# Designing a minibinder for an IclR helix-turn-helix protein

The starting design is an 82-residue minibinder whose first helix lies along a largely hydrophobic face of the target, an IclR helix-turn-helix domain-containing protein from Pseudovibrio sp. Tun.PSC04-5.I4.

Target sequence: MGAMECCCRERRAKVSLVADALLEGMLEVRKLSGASNYGEVVVLLAVAAELRSYNLPTVASVSGLTSISTSTVQRSLDKFVAAGLLERGLTPRGYVYELTELVLGGGGDASADCDLDACVNQLVEKMGMAITKMAKL

Starting binder: ARFFRRRRRRKSRLEEFLELFSAMAFLLLAYLFNGDEEIADFFRSFSGATTEEIRPALRAFYRKNGGDFRDLRRLFFRFFRA

Binder L14, F17, L18, F21, M24 and L28 rest against target helices, on residues such as V29, L45, L123 and M127. Binder F43 adds packing from the second helix, and the stretch from G48 to T51 hydrogen-bonds to target N121 and D117.

All structures here are predicted, and every verdict on binding is computed from them rather than measured. Each mutant is made from the current lead, initially the starting design, and compared with it.

## Mutant 1

Problem: What do F4W, R9K, L20F and L29V do to the binder?

Solution: Predicted affinity holds steady, so the starting design stays. Binder W4 gives up the packing F4 had around target R88, while K9 settles against target E101. Binder F20 meets target V120 as the leucine did, and V29 remains peripheral. The contact at position 4 may be dispensable, or offset by gains elsewhere.

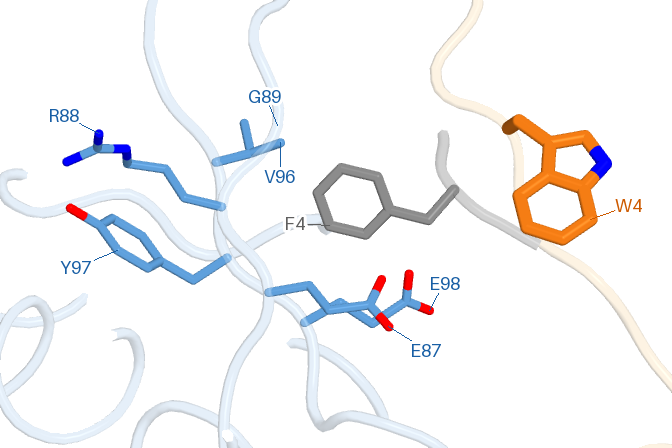
F4W near target E87, R88, G89 and E98, with the old side chain gray, the new one orange and target residues blue. Only one of the repeated predictions is pictured each time, with dashes for its possible hydrogen bonds; some don't hold up in repeat predictions, and the text doesn't count them.

## Mutant 2

Problem: How does the design respond to R10P, R13L, L14Q and L72A?

Solution: Predicted affinity falls steeply, and the binder cannot be placed reliably. Binder L14 had packed against target S33 and L85, which may suit polar glutamine poorly. Leucine also cannot make the side-chain hydrogen bond an arginine offers, and binder R13 had bonded to target C114's backbone.

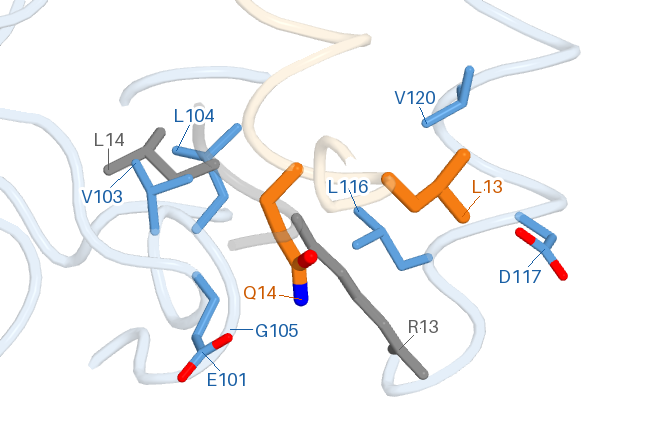
L14Q and R13L, with target E101, V103, L104 and L116.

## Mutant 3

Problem: What follows from A1W, F21V and L28Y?

Solution: The result is a large fall in predicted affinity, with no trustworthy pose. Binder F21 had filled a hydrophobic pocket lined by target L22, M26, L45 and M127, and valine is probably too small for it. Tyrosine at 28 may also crowd target V18 and I131.

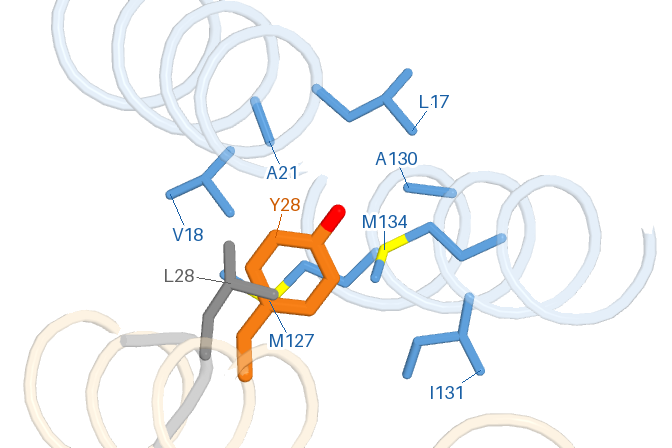
L28Y beside target V18, M127 and I131.

## Mutant 4

Problem: What is the effect of A1V, S12N and E15K?

Solution: Predicted affinity rises, and this becomes the current lead. Binder S12 had simply rested on target E101, whereas N12 hydrogen-bonds to the backbone of target L85, T100 and E101. Binder K15 keeps its contact with target L99 and forms a salt bridge to E101, replacing a like charge with an opposite one.

Binder R8 and R10 now pair backbone to backbone with target G105 and V103, as neighbouring strands do. V1 makes no lasting contact, so the other two mutations likely matter more.

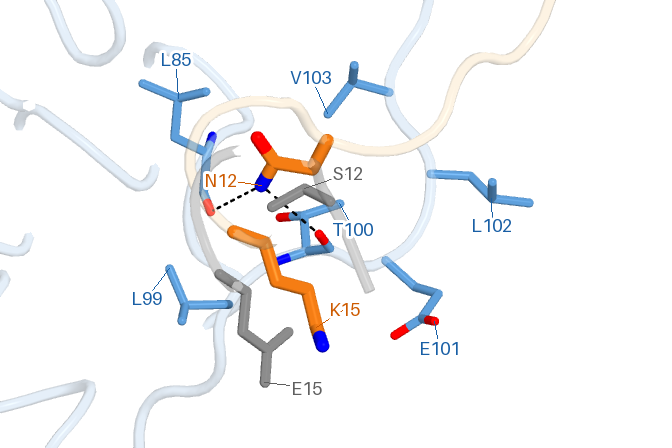
S12N and E15K, with target L85, L99, T100 and E101.

## Mutant 5

Problem: How do L14N, F21M, F26M and R73K fare?

Solution: Predicted affinity falls sharply, and no dependable pose emerges. Polar asparagine replaces a leucine that lay against target L32, L44 and L85, while flexible methionines replace the rings at target M127 and A49. Lysine could in principle keep binder R73's salt bridge to target E50, so lost packing seems the likelier cause.

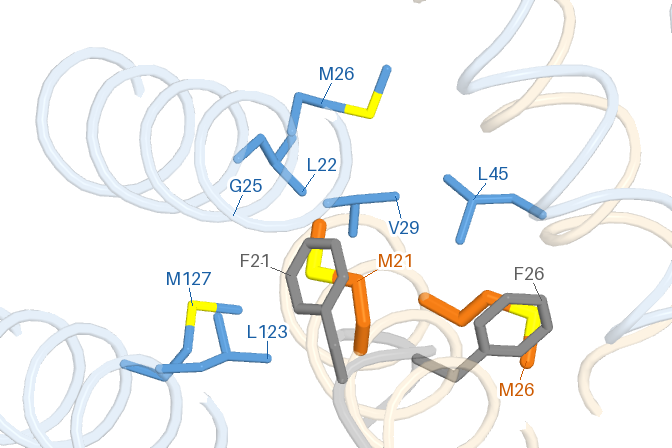
F21M and F26M, with target L22, M26, L45 and M127.

## Mutant 6

Problem: What happens with R10M, F21Y and I54A?

Solution: Down goes predicted affinity, by a wide margin. Binder M10 retains the backbone bond to target V103, and I54 had only grazed the target. Binder Y21 hydrogen-bonds to target L22's backbone but loses V29. Burying a hydroxyl in this oily pocket may cost more than the bond repays.

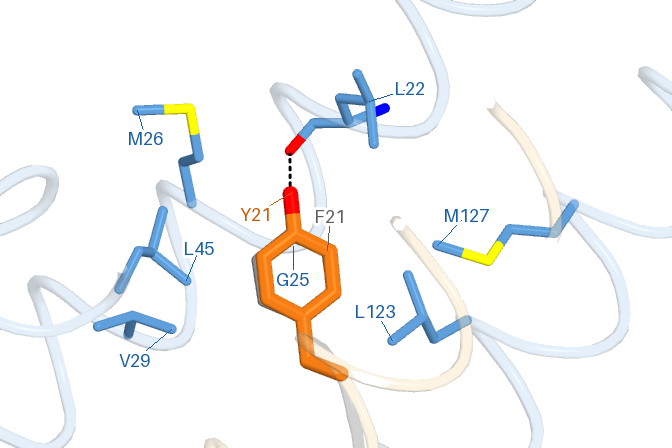
F21Y among target L22, M26, V29 and M127.

## Mutant 7

Problem: What if F21Y comes with M24F and S47V?

Solution: Predicted affinity again falls heavily. Binder Y21 now loses both target M26 and V29. F24 keeps the methionine's target partners, L123, V124 and M127, while V47 loses a marginal contact. The shared tyrosine is a suspect, though neither mutant tests it alone.

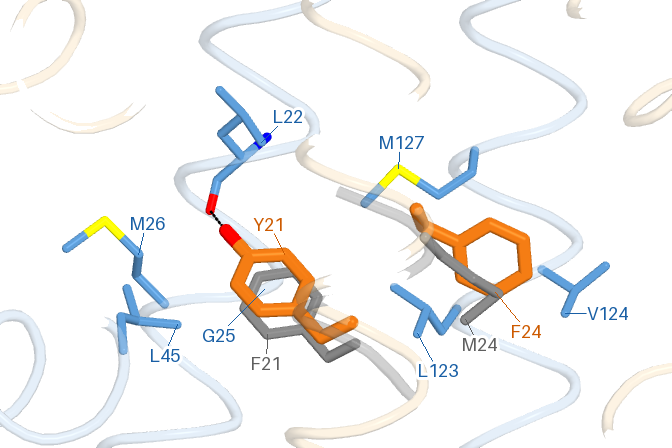
F21Y and M24F, with target L22, L123, V124 and M127.

## Mutant 8

Problem: Where do R8A, K15E, L18K and F43D leave the design?

Solution: Predicted affinity falls a long way, and the binder docks differently. Binder K18 retains only target L45 from the leucine's hydrophobic patch. D43 leaves the patch around target M127 to pair with target K14, E15 swaps target E101 for R52, and A8 lacks the bond to target G105. The new salt bridges apparently cannot replace nonpolar packing.

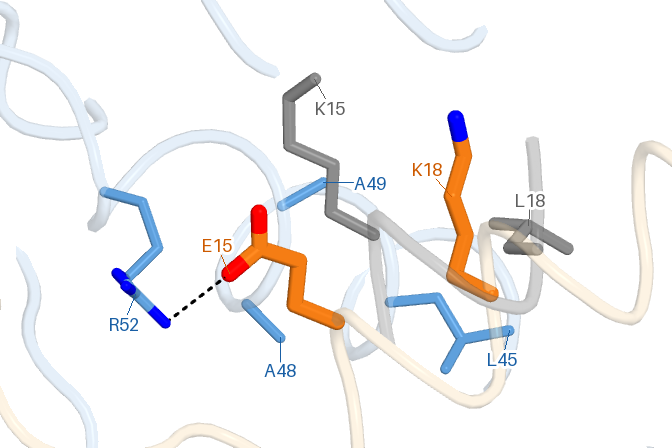
L18K and K15E near target L45, A48 and R52, with the old binder laid onto the new pose.

## Mutant 9

Problem: What comes of R10V, R13E and K15E?

Solution: There is a steep fall in predicted affinity. Binder E15 loses the salt bridge to target E101, E13 loses the hydrogen bond to target C114, and the backbone pairing at binder positions 8 and 10 comes undone. Removing positive charge near an acidic stretch of the target plausibly loosens the whole segment.

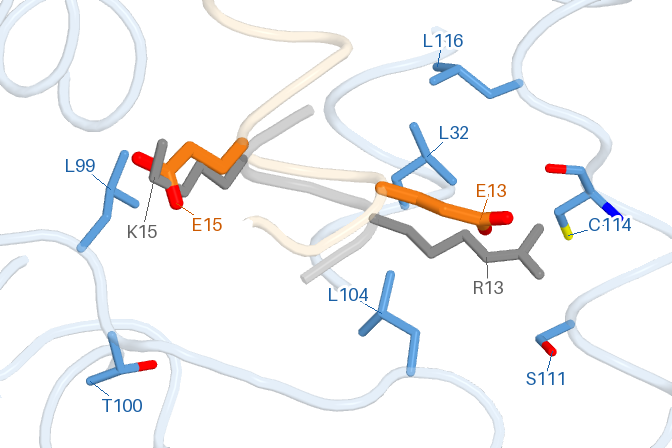
R13E and K15E, with target L99, L104 and C114.

## Mutant 10

Problem: How do R13L, L14M and R81Q change things?

Solution: Predicted affinity falls markedly. Binder L13 trades the hydrogen bond to target C114 for packing on L116. Yet M14 keeps the leucine's contacts, and Q81 still bonds to target S67 while adding T66. These modest changes do not readily explain so large a loss.

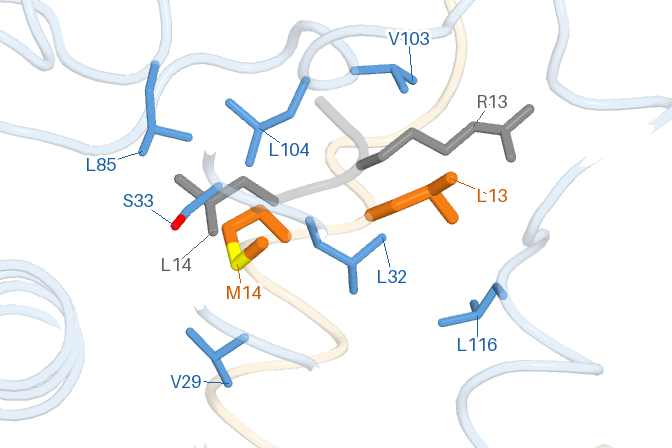
L14M and R13L, with target L32, S33, L85 and L116.

## Mutant 11

Problem: What results from K15E, L32A, F33E and R73Q?

Solution: Predicted affinity falls, and the pose shifts. The binder loses its salt bridges to target E101 and E50, along with the strand pairing. Small binder A32 leaves target K14 and V18 for M134, and E33 lets go of target R11. Both charge pairing and packing may contribute.

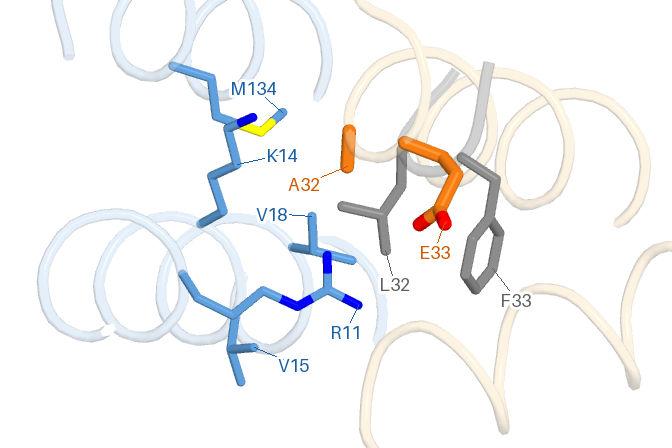
L32A and F33E, with target R11, K14, V18 and M134.

## Mutant 12

Problem: What do E19D, L20Y, R73F and F77Q bring?

Solution: They bring a large fall in predicted affinity. Binder F73 takes over F77's site around target V42, L45 and L65, at the expense of the salt bridge to target E50, while polar Q77 hardly engages. D19 makes a backbone bond to target R52, and Y20 stays on target V120. Refilling the site seemingly fails to offset losses that include the bond from binder G48 to target N121.

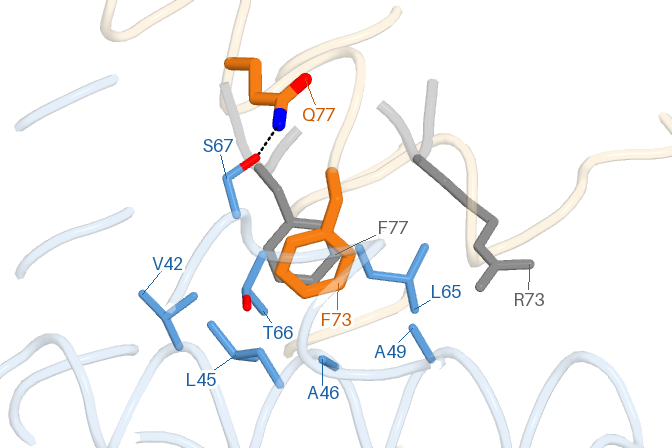
R73F and F77Q, with target V42, L45, L65 and T66.

## Mutant 13

Problem: How does the binder take A25L, F43K and F79L?

Solution: Predicted affinity falls substantially. Binder K43 abandons target V124, M127 and I131, a surface better suited to a ring than a charge. L79 loses the phenylalanine's hold on target V15, A19 and L22. Binder L25 reaches target L22, apparently too little to compensate.

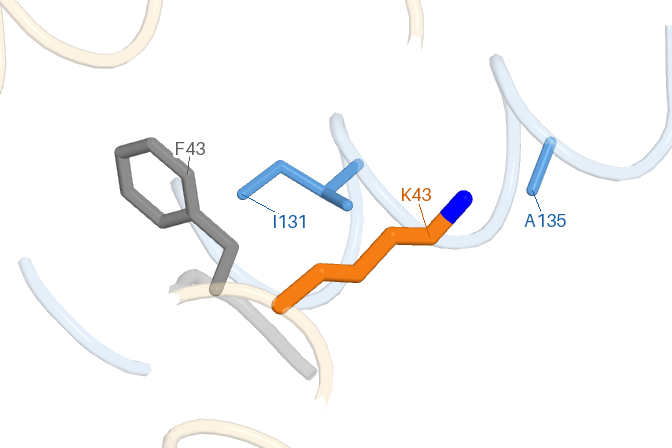
F43K near target I131 and A135, with the old binder laid onto the new pose.

## Mutant 14

Problem: What about L14V, A25V and F77W?

Solution: A sharp fall in predicted affinity follows. The shorter binder V14 no longer reaches target L44, although V25 gains packing on target L22. Binder W77 loses the whole site that F77 occupied, suggesting that tryptophan is too bulky there.

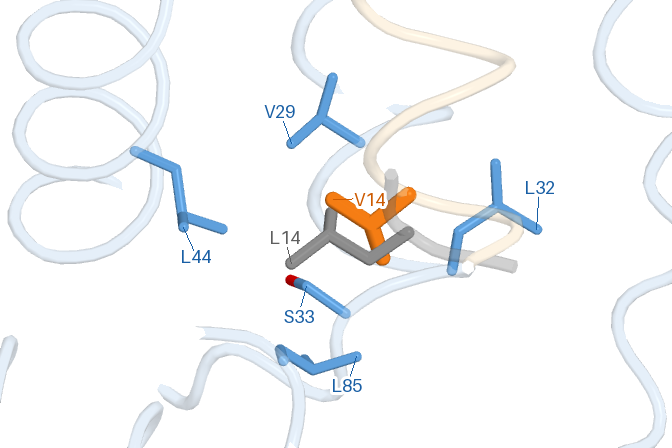
L14V beside target L32, S33, L44 and L85.

## Mutant 15

Problem: What is the outcome of F17Y, L18I, S22E and F46M?

Solution: Predicted affinity rises, making this the current lead. Binder Y17 preserves the phenylalanine's contacts, including target V29, L116 and L123. I18 keeps target V29, L45 and L99 but drops L44 and A48. Binder E22 exchanges serine's hydrogen bond to target R52 for one to the A49 backbone and packs against L45 and A49, while M46 stays marginal. The longer reach at 22 may help, but no mutation is isolated.

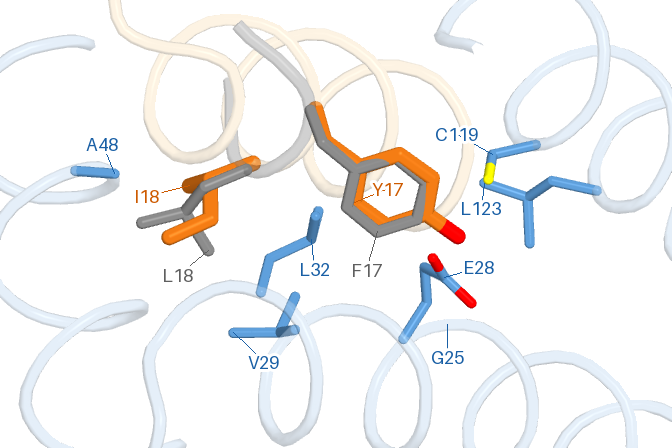
F17Y and L18I, with target E28, V29, A48 and L123.

## Mutant 16

Problem: How do R8L, R10Y, Y31K and R73M play out?

Solution: Predicted affinity falls far below the current lead's. Binder L8 loses the backbone bond to target G105, though Y10 keeps its own to V103. K31 no longer covers target M134, and neutral M73 cannot form the salt bridge to target E50. Several separate losses probably add up.

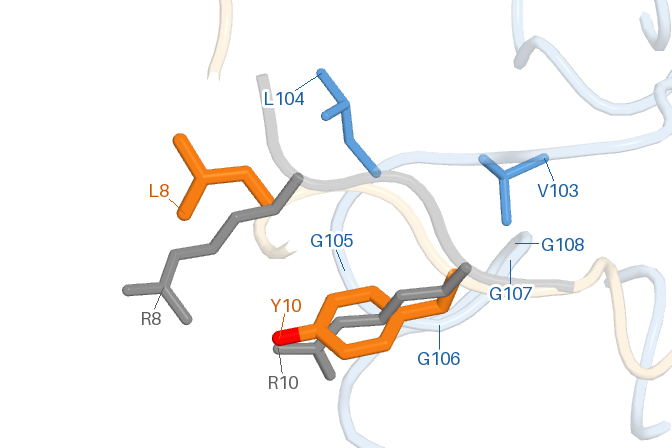
R10Y and R8L along target V103, L104 and G105.

## Mutant 17

Problem: What do N12D, F21L and S47K produce?

Solution: Predicted affinity falls as the binder shifts position. Binder D12 loses the bonds to target T100 and E101, perhaps repelled by the glutamate, and the strand pairing disappears. The smaller L21 touches only target G25 and L123, and K47 loses serine's hydrogen bond to target E125.

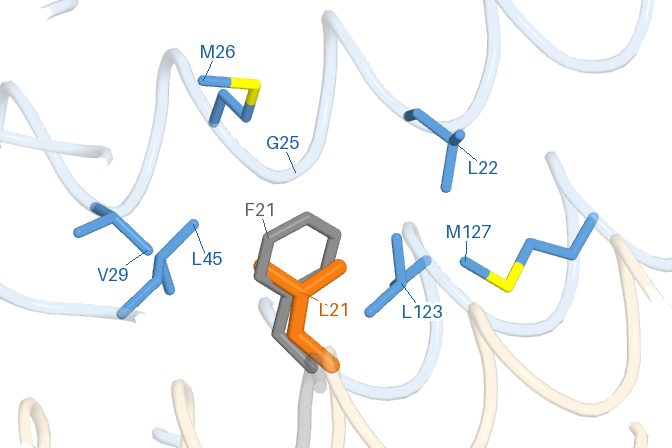
F21L among target L22, G25, L123 and M127.

## What this target wants

The best design overall is mutant 15, which carries A1V, S12N, E15K, F17Y, L18I, S22E and F46M and has a confidently predicted interface.

Final binder: VRFFRRRRRRKNRLKEYIELFEAMAFLLLAYLFNGDEEIADFFRSMSGATTEEIRPALRAFYRKNGGDFRDLRRLFFRFFRA

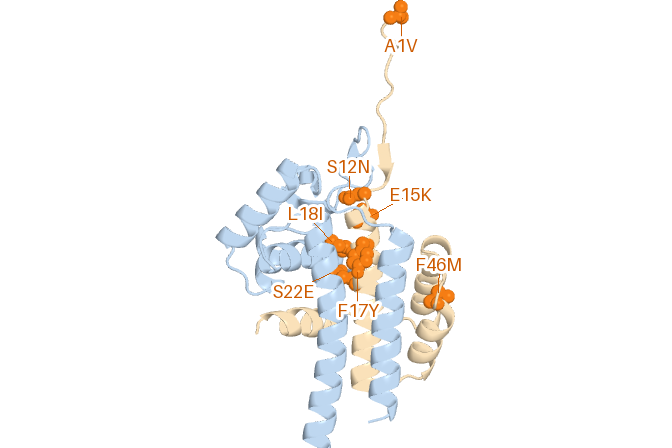
The final complex, with the target pale blue, the binder pale orange and side chains that differ from the start as orange spheres.

Because mutations always came in groups, preferences at single positions are inferences. The predictions favor a hydrophobic first helix, with leucine at binder 14, an aromatic ring at 17, leucine or isoleucine at 18, and nonpolar residues at 24 and 28. They favor phenylalanine at 21, where every replacement accompanied a fall, and at 43, 77 and 79.

Around this core, they favor binder N12 bonding to the target backbone, positive charges at 15 and 73 facing target E101 and E50, and arginines at 8, 10 and 13, in and beside the segment that pairs with the target's strand. The changes to avoid are charges at 18 or 43, polar residues at 14, a hydroxyl or smaller side chain at 21, extra bulk at 77, and acidic residues near target E101.